Substitutions in a nanobody designed against an S4 domain protein

The target is an RNA-binding S4 domain-containing protein from an Erysipelotrichia bacterium: MIVKINTEYIELQQFLKLTDWISSGGEAKIAVKKLKIKIDGAEENRRGRKIYPGSIVEIENKKYEVK

The starting binder is a nanobody (VHH): QVQLQESGGGVVGPGGSLRLACAFSGRGASSLNMAWFRQTPGEERDFVAAINPSGLFSSYGDFVEGRFTITRDNAKNTVNLQMNFLKPEDTADYYCAAGPLVQRTSNADYWGQGTQVTVSS

In silico complex, binder last:
């Protein structure tokens, strides 16, 4: 799946909301600890992690390319 | 209560372009995620694209392959789907959807009535 951003970066909590992993920002603190998240192959659990165009985000069994 | 109405469907040849529009209204609609889905007879609705309330973040289903662009204008209360390089496989009813969650049909709260896109030679 492709995620397109018109900003310098998207934060992981915003990404989770965009991709239906959470329904509100309030859920992000718990979700980043429960979900298996990798950004460019490295595990990530910080809701404020900045994701730049060109990154590959994996959440559980789903893979996203950020552009 | 949110209301959605699609327009811009029609008949086009392979390789052609169409621009779909979704007019949205109702309290809180500008704060919802918006999405496009498509459906062929006898099949479930497939996710096409979604866009967040600000319009700065969007996502696309794999079959889109860079051919479609979702945009949003909250001042005009519209969401658009620019569809380029259309293929016969893109023939479907296209639906606008809205809600806090829009990536799956079971999650979307509001739906339009659909607009038909037909790609034929």
């Amino acid at each position: 799946m492709i995620v397109k951003i018109n900003t310098e970066y998207i934060e992981l909590q915003q990404f989770l909301k965009l991709t239906d992993w959470i329904s509100s920002g309030g859920e992000a603190k718990i979700a980043v600890k429960k979900l298996k998240i990798k950004i460019d192959g490295a595990e990530e659990n910080r809701r404020g992690r900045k994701i730049y165009p060109g990154s590959i985000v994996e959440i559980e069994n789903k893979k996203y390319e950020v552009k | 209560q949110v209301q959605l109405q699609e327009s811009g469907g029609g008949v086009v040849g392979p390789g052609g372009s169409l621009r779909l529009a979704c007019a949205f209204s109702g309290r809180g609609a500008s704060s919802l995620n918006m999405a496009w889905f498509r459906q062929t007879p006898g099949e479930e609705r497939d996710f096409v694209a979604a866009i967040n309330p600000s319009g700065l973040f969007s996502s696309y289903g794999d079959f889109v392959e860079g051919r479609f662009t979702i945009t949003r204008d909250n001042a005009k209360n519209t969401v658009n789907l620019q569809m380029n390089f259309l293929k016969p496989e893109d023939t479907a009813d296209y639906y606008c959807a809205a809600g806090p969650l829009v990536q799956r049909t079971s999650n979307a709260d509001y739906w339009g009535q659909g607009t038909q896109v037909t790609v034929s030679s």

Residues are numbered sequentially along each chain, not by an antibody scheme. All structures and binding effects here are computed predictions and should not be taken as experimental results.

The site includes the target's N-terminal strand (M1 to I5), the following loop (N6, T7, I10), a helix (Q14 to T19) and the loop beyond it (D20 to S23). The binder's L56 and S58 in CDR2, together with framework Y60, form backbone hydrogen bonds with the target's N6, K4 and I2, respectively, much as neighbouring strands do in a sheet. The binder's F57 lies against the target's I5, T7, I10, Q14 and L18, while CDR3 gathers around the target's D20. Each mutant is made from the running best, initially the starting binder, and compared with it.

With F57Y/S59T, predicted affinity improves over the running best. In CDR2, Y57 covers the same largely hydrophobic patch as the phenylalanine, keeping the ring and adding a hydroxyl. S59 only grazes the target's M1, I2 and V3, whereas T59 rests against its L18. Threonine's extra methyl group and preference for strands may suit this spot, although the two effects cannot be separated. Both substitutions are carried forward.

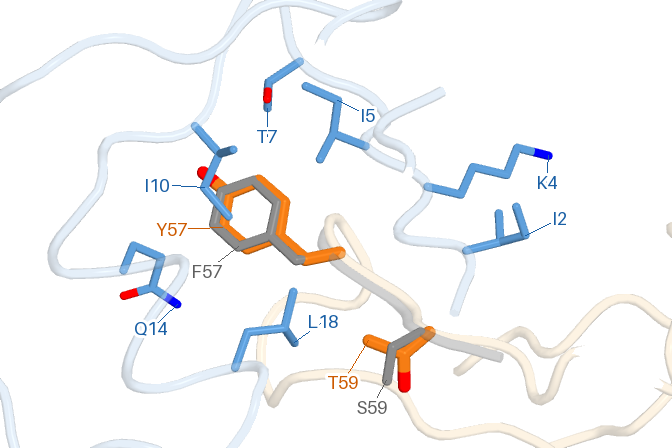
F57Y/S59T is shown near the target's I2, I5, I10 and L18, with old side chains in gray, new ones in orange and target residues in blue. In every panel, a dashed line is a polar contact in that particular model; the text follows the consensus of the predictions, so the two can differ.

Following N52T/N107K, the complex is predicted to be far less stable. CDR2 position 52 has only marginal contact with the target's helix before or after. In CDR3, N107 of the running best hydrogen bonds to the target's D20, but K107 finds no lasting partner, and the binder's L101 also loses the target's S23. Lysine might seem a natural match for aspartate, yet its long, flexible chain may place the charge poorly. The running best stands.

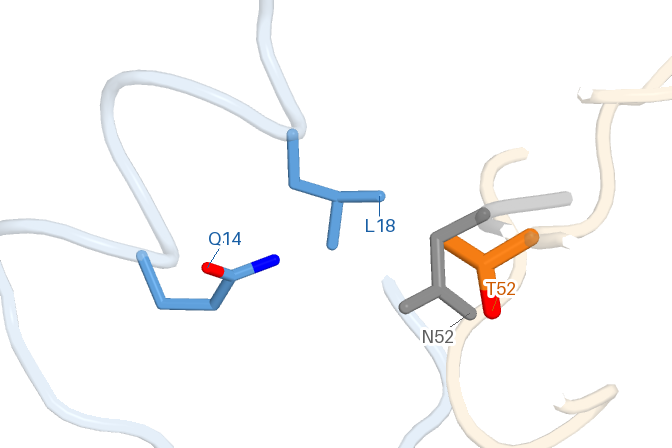
N52T is shown with the target's Q14 and L18.

Y57M/N107K gives a much worse binder in the prediction. M57 still reaches the target's hydrophobic I5, I10 and L18, but gives up T7 and Q14, perhaps because a slender chain covers less surface than a ring. K107 again forfeits the hydrogen bond to the target's D20. Either loss could matter, and neither substitution is kept.

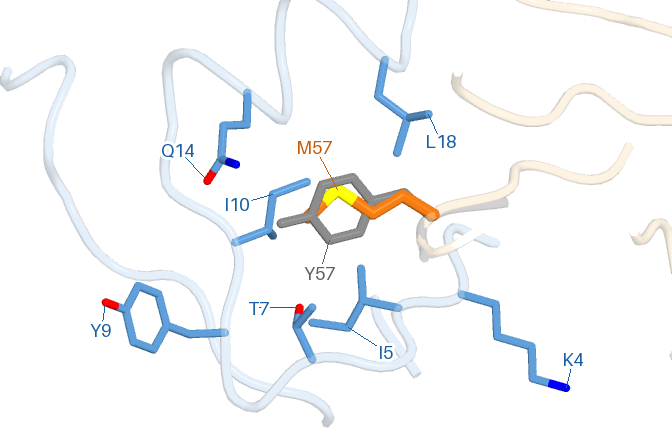
Y57M is shown with the target's I5, T7, I10, Q14 and L18.

The L56F/V102Q variant seems, by computation, to bind far less strongly than the running best. Beforehand, L56 pairs with the backbone of the target's N6 and leans on T7, while the backbone of V102 in CDR3 hydrogen bonds to the target's D20. The mutant cannot be placed reliably on the target, so its contacts offer no explanation, and it is set aside.

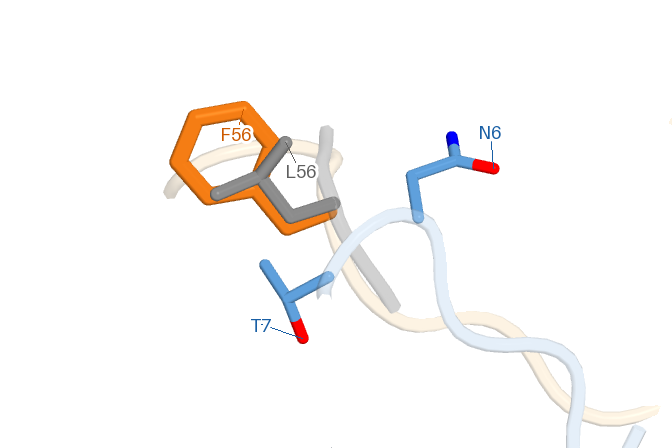
L56F is shown with the target's N6 and T7.

Once Y57F/Q103S is introduced, the nanobody is expected to become a much weaker binder. No dependable binding arrangement emerges. Phenylalanine at 57 covers its patch in the starting design, so suspicion leans toward Q103S, though this is only an inference. Q103 in CDR3 lies along the target's T19 and D20 and hydrogen bonds to the backbone of its L18, a reach that serine may lack. The running best is unchanged.

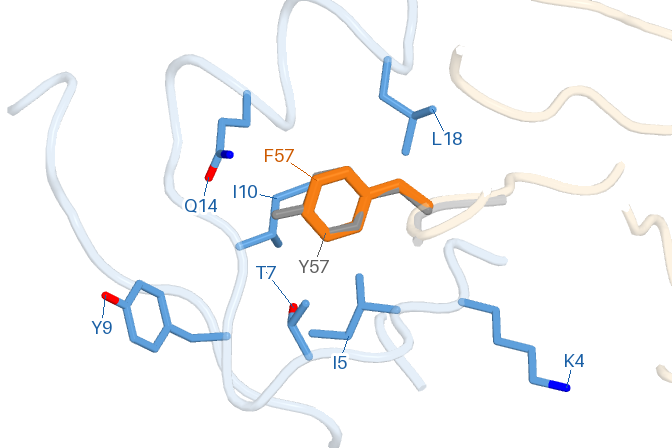
Y57F is shown with the target's I5, T7, I10, Q14 and L18.

For L56Y/N107H, predicted affinity is greatly diminished versus the running best. Y56 preserves the backbone bond to the target's N6 and the contact with T7. H107, however, merely brushes the target's D20 where asparagine makes a hydrogen bond. Histidine can donate such bonds, but its rigid ring may present the donor at an unsuitable angle. The pair is dropped.

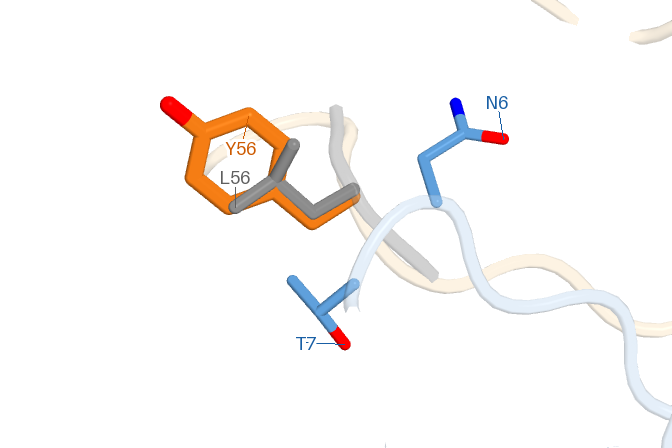
L56Y is shown with the target's N6 and T7.

Following Y57K/T59S, the modelled complex is much less stable, and the binder's position is uncertain. The mutant removes the ring that covers the target's I5, I10 and L18, along with the threonine methyl group near L18. Placing a charge on that nonpolar surface is plausibly costly, but no trustworthy structure confirms this. Y57 and T59 stay.

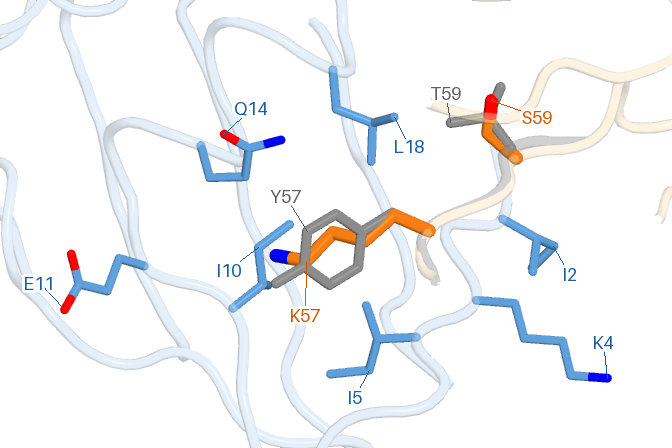
Y57K/T59S, laid onto the earlier design's pose, is shown with the target's I2, I5, I10, Q14 and L18.

L56F/N107S makes a far worse predicted binder. This time F56 can be placed, and it retains leucine's contacts with the target's N6 and T7. S107 only skims the target's D20, perhaps being too short for the hydrogen bond. The binder's R104 also comes close to the target's K62, bringing positive charges together. The visible changes thus lie in CDR3, though F56 may contribute. Neither substitution is retained.

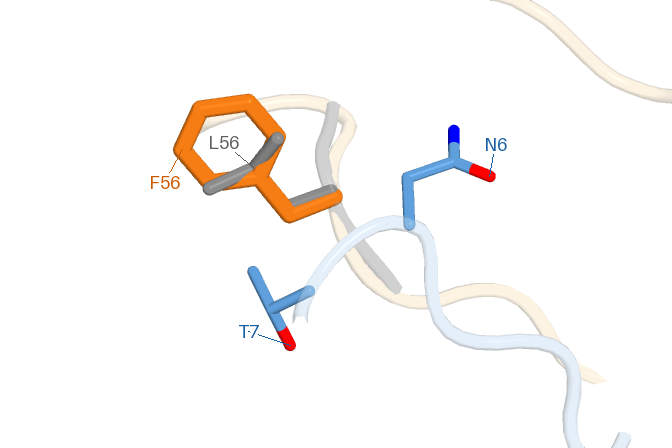
L56F is shown beside the target's N6 and T7.

The N52S/S58Q variant appears in the model to bind more strongly than the running best. N52 lightly touches the target's Q14 and L18, whereas S52 has no persistent contact. Q58 keeps the backbone pairing that serine makes with the target's K4. These contacts do not explain the gain. A smaller residue at 52 might ease crowding, or glutamine might favor the strand conformation, but neither is tested alone. This mutant becomes the running best.

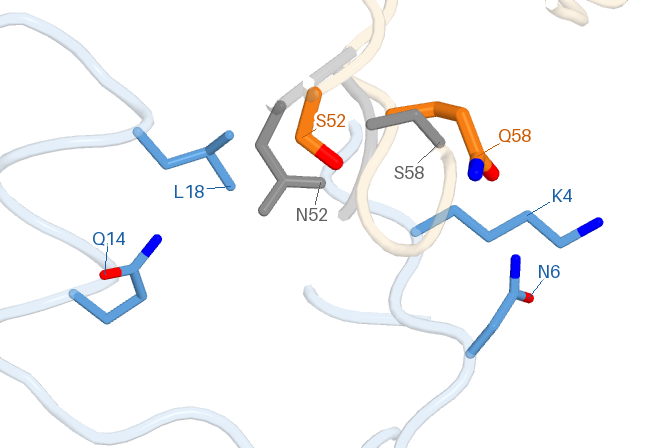
N52S/S58Q is shown with the target's K4, N6, Q14 and L18.

Once L56D/Q58S is introduced, predicted binding becomes much weaker. Both positions keep their backbone bonds, to the target's N6 and K4, and D56 still meets T7. The binder's T59 gains a hydrogen bond to the backbone of the target's I2, while N107 loses its bond to D20. Aspartate is a poor strand former and may shift the binder's seating, though the return to serine could also matter. L56 and Q58 remain.

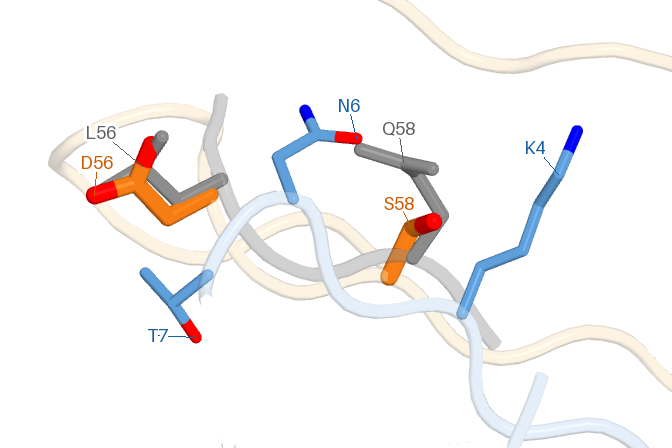
L56D/Q58S is shown with the target's K4, N6 and T7.

With Y57H/T59F, computed affinity falls far below that of the running best. The mutant has no well-defined position on the target. In the running best, T59 sits against the target's V3 and L18, where phenylalanine may be too bulky. Histidine at 57 meanwhile offers a smaller, more polar ring to the hydrophobic patch. Both explanations are tentative, and the pair is discarded.

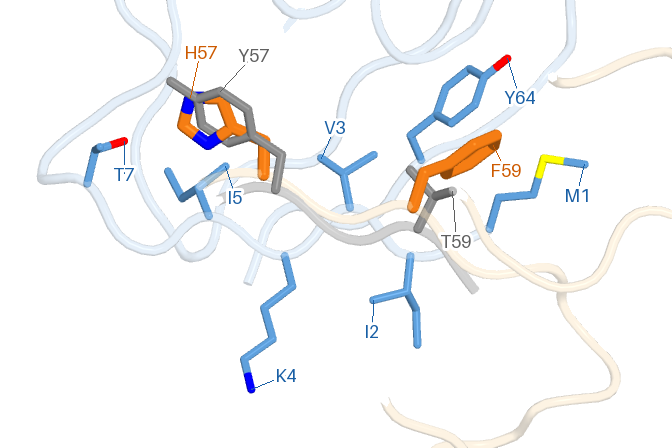
Y57H/T59F is shown with the target's I2, V3, K4, I5 and T7.

Following Y57R/R104S, the complex is expected to be far less stable. Removing R104 from CDR3 should relieve repulsion from the target's K62, but the mutant also replaces the ring over the target's I5, I10 and L18 with a charged chain. Any relief may be outweighed by that exchange, although the structure is too uncertain to tell. The running best holds.

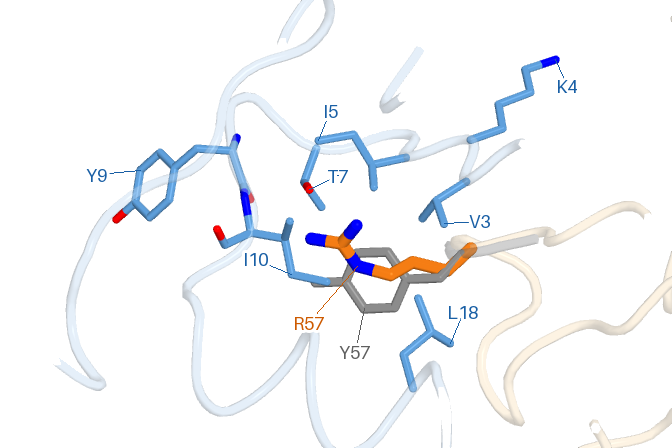
Y57R, with the variant laid onto the earlier design's pose, is shown near the target's I5, T7, I10 and L18.

L56R/R104K yields a much worse binder by prediction. R56 keeps its backbone bond and lies against both N6 and T7 of the target, but the neighbouring Y57 loses contact with T7. K104 no longer sits near the target's K62 and makes only glancing contact with D20. The long arginine may disturb the seating of Y57, though the contacts hardly account for so large a drop. Neither substitution is adopted.

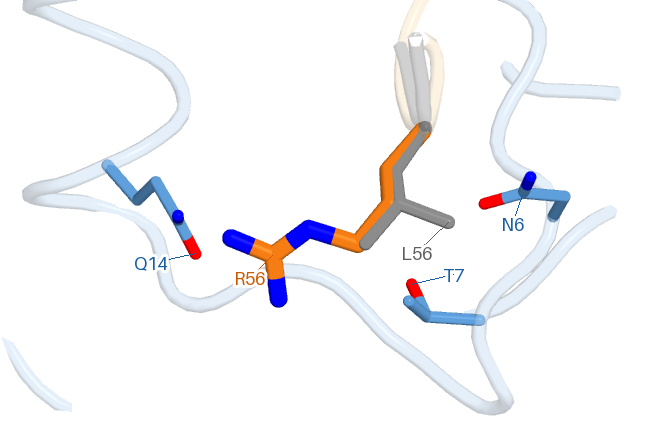
L56R is shown with the target's N6, T7 and Q14.

The Y57F/V102R variant is predicted to bind far less strongly than the running best, and no convincing complex is obtained. Because the starting design accommodates F57, V102R is the likelier cause, without being isolated. V102 binds the target's D20 through its backbone, so the compact, branched valine may help shape CDR3 in a way that neither arginine nor glutamine does. Y57 and V102 are kept.

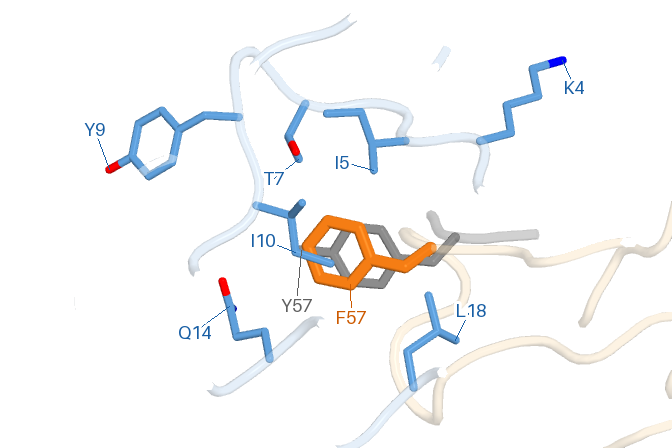
Y57F is shown near the target's I5, T7, I10, Q14 and L18.

Once L56W/Q103G is introduced, the nanobody becomes a far weaker binder in the model, with no reliable placement. Tryptophan adds considerable bulk beside the target's N6 and T7. Glycine removes the side chain lying along the target's T19 and D20 and may loosen CDR3. Which matters more is unresolved, and both are left behind.

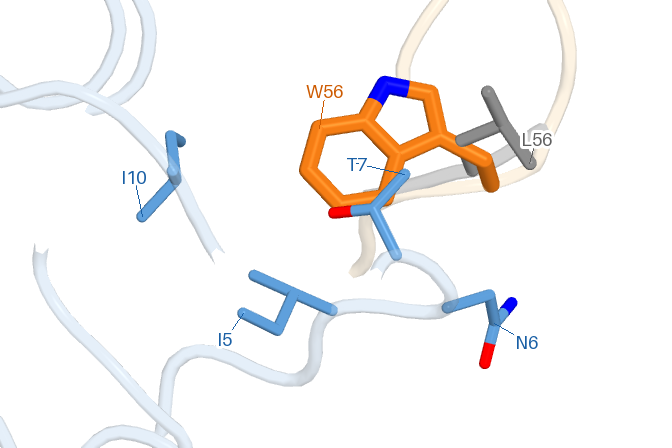
L56W, with the variant laid onto the earlier design's pose, is shown near the target's I5, N6, T7 and I10.

For L101T/R104S, predicted affinity is sharply reduced from the running best. L101 in CDR3 spans the target's D20 and S23, whereas the shorter T101 reaches only D20. S104 removes the positive charge near the target's K62 but scarcely meets D20, and the binder's N107 loses its hydrogen bond to that aspartate. The loop's fit around D20 may matter more than the charge relief. The running best stays.

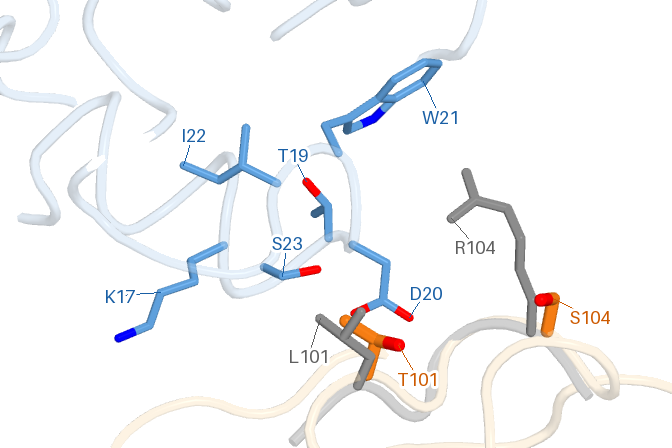
L101T/R104S is shown with the target's T19, D20, I22 and S23.

The best design overall carries N52S/F57Y/S58Q/S59T, has a confidently modelled interface and is predicted to bind better than the starting nanobody: QVQLQESGGGVVGPGGSLRLACAFSGRGASSLNMAWFRQTPGEERDFVAAISPSGLYQTYGDFVEGRFTITRDNAKNTVNLQMNFLKPEDTADYYCAAGPLVQRTSNADYWGQGTQVTVSS

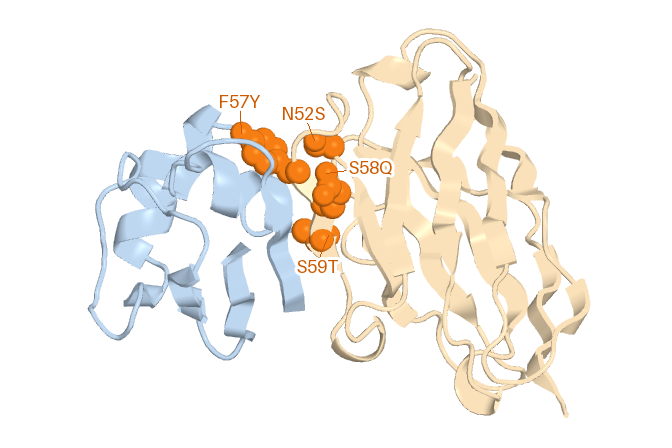
The final complex is shown with the target in pale blue, the binder in pale orange and the side chains that differ from the start as orange spheres.

Against this target, the predictions favor a strand-like segment in which binder positions 56, 58 and 60 pair with the backbone of the target's N6, K4 and I2, while framework F47 and D62 engage its M1. They favor an aromatic ring at 57 over the target's I5, I10 and L18, and a small, branched threonine at 59 against its V3 and L18. The preferred combination also has serine at 52, leucine at 56 and glutamine at 58.

In CDR3, the predictions favor keeping L101, V102, Q103 and N107 around the target's D20, with leucine reaching S23 and asparagine supplying a neutral hydrogen bond donor. They discourage charged residues at 57, aromatic or charged replacements at 56, bulk at 59 and shortened side chains at 101 or 103. Neither lysine at 107, near the target's D20, nor replacing R104, near its K62, brings a predicted gain in the combinations tried. Since every mutant changes two positions, these preferences are firmer for the combinations than for any single residue.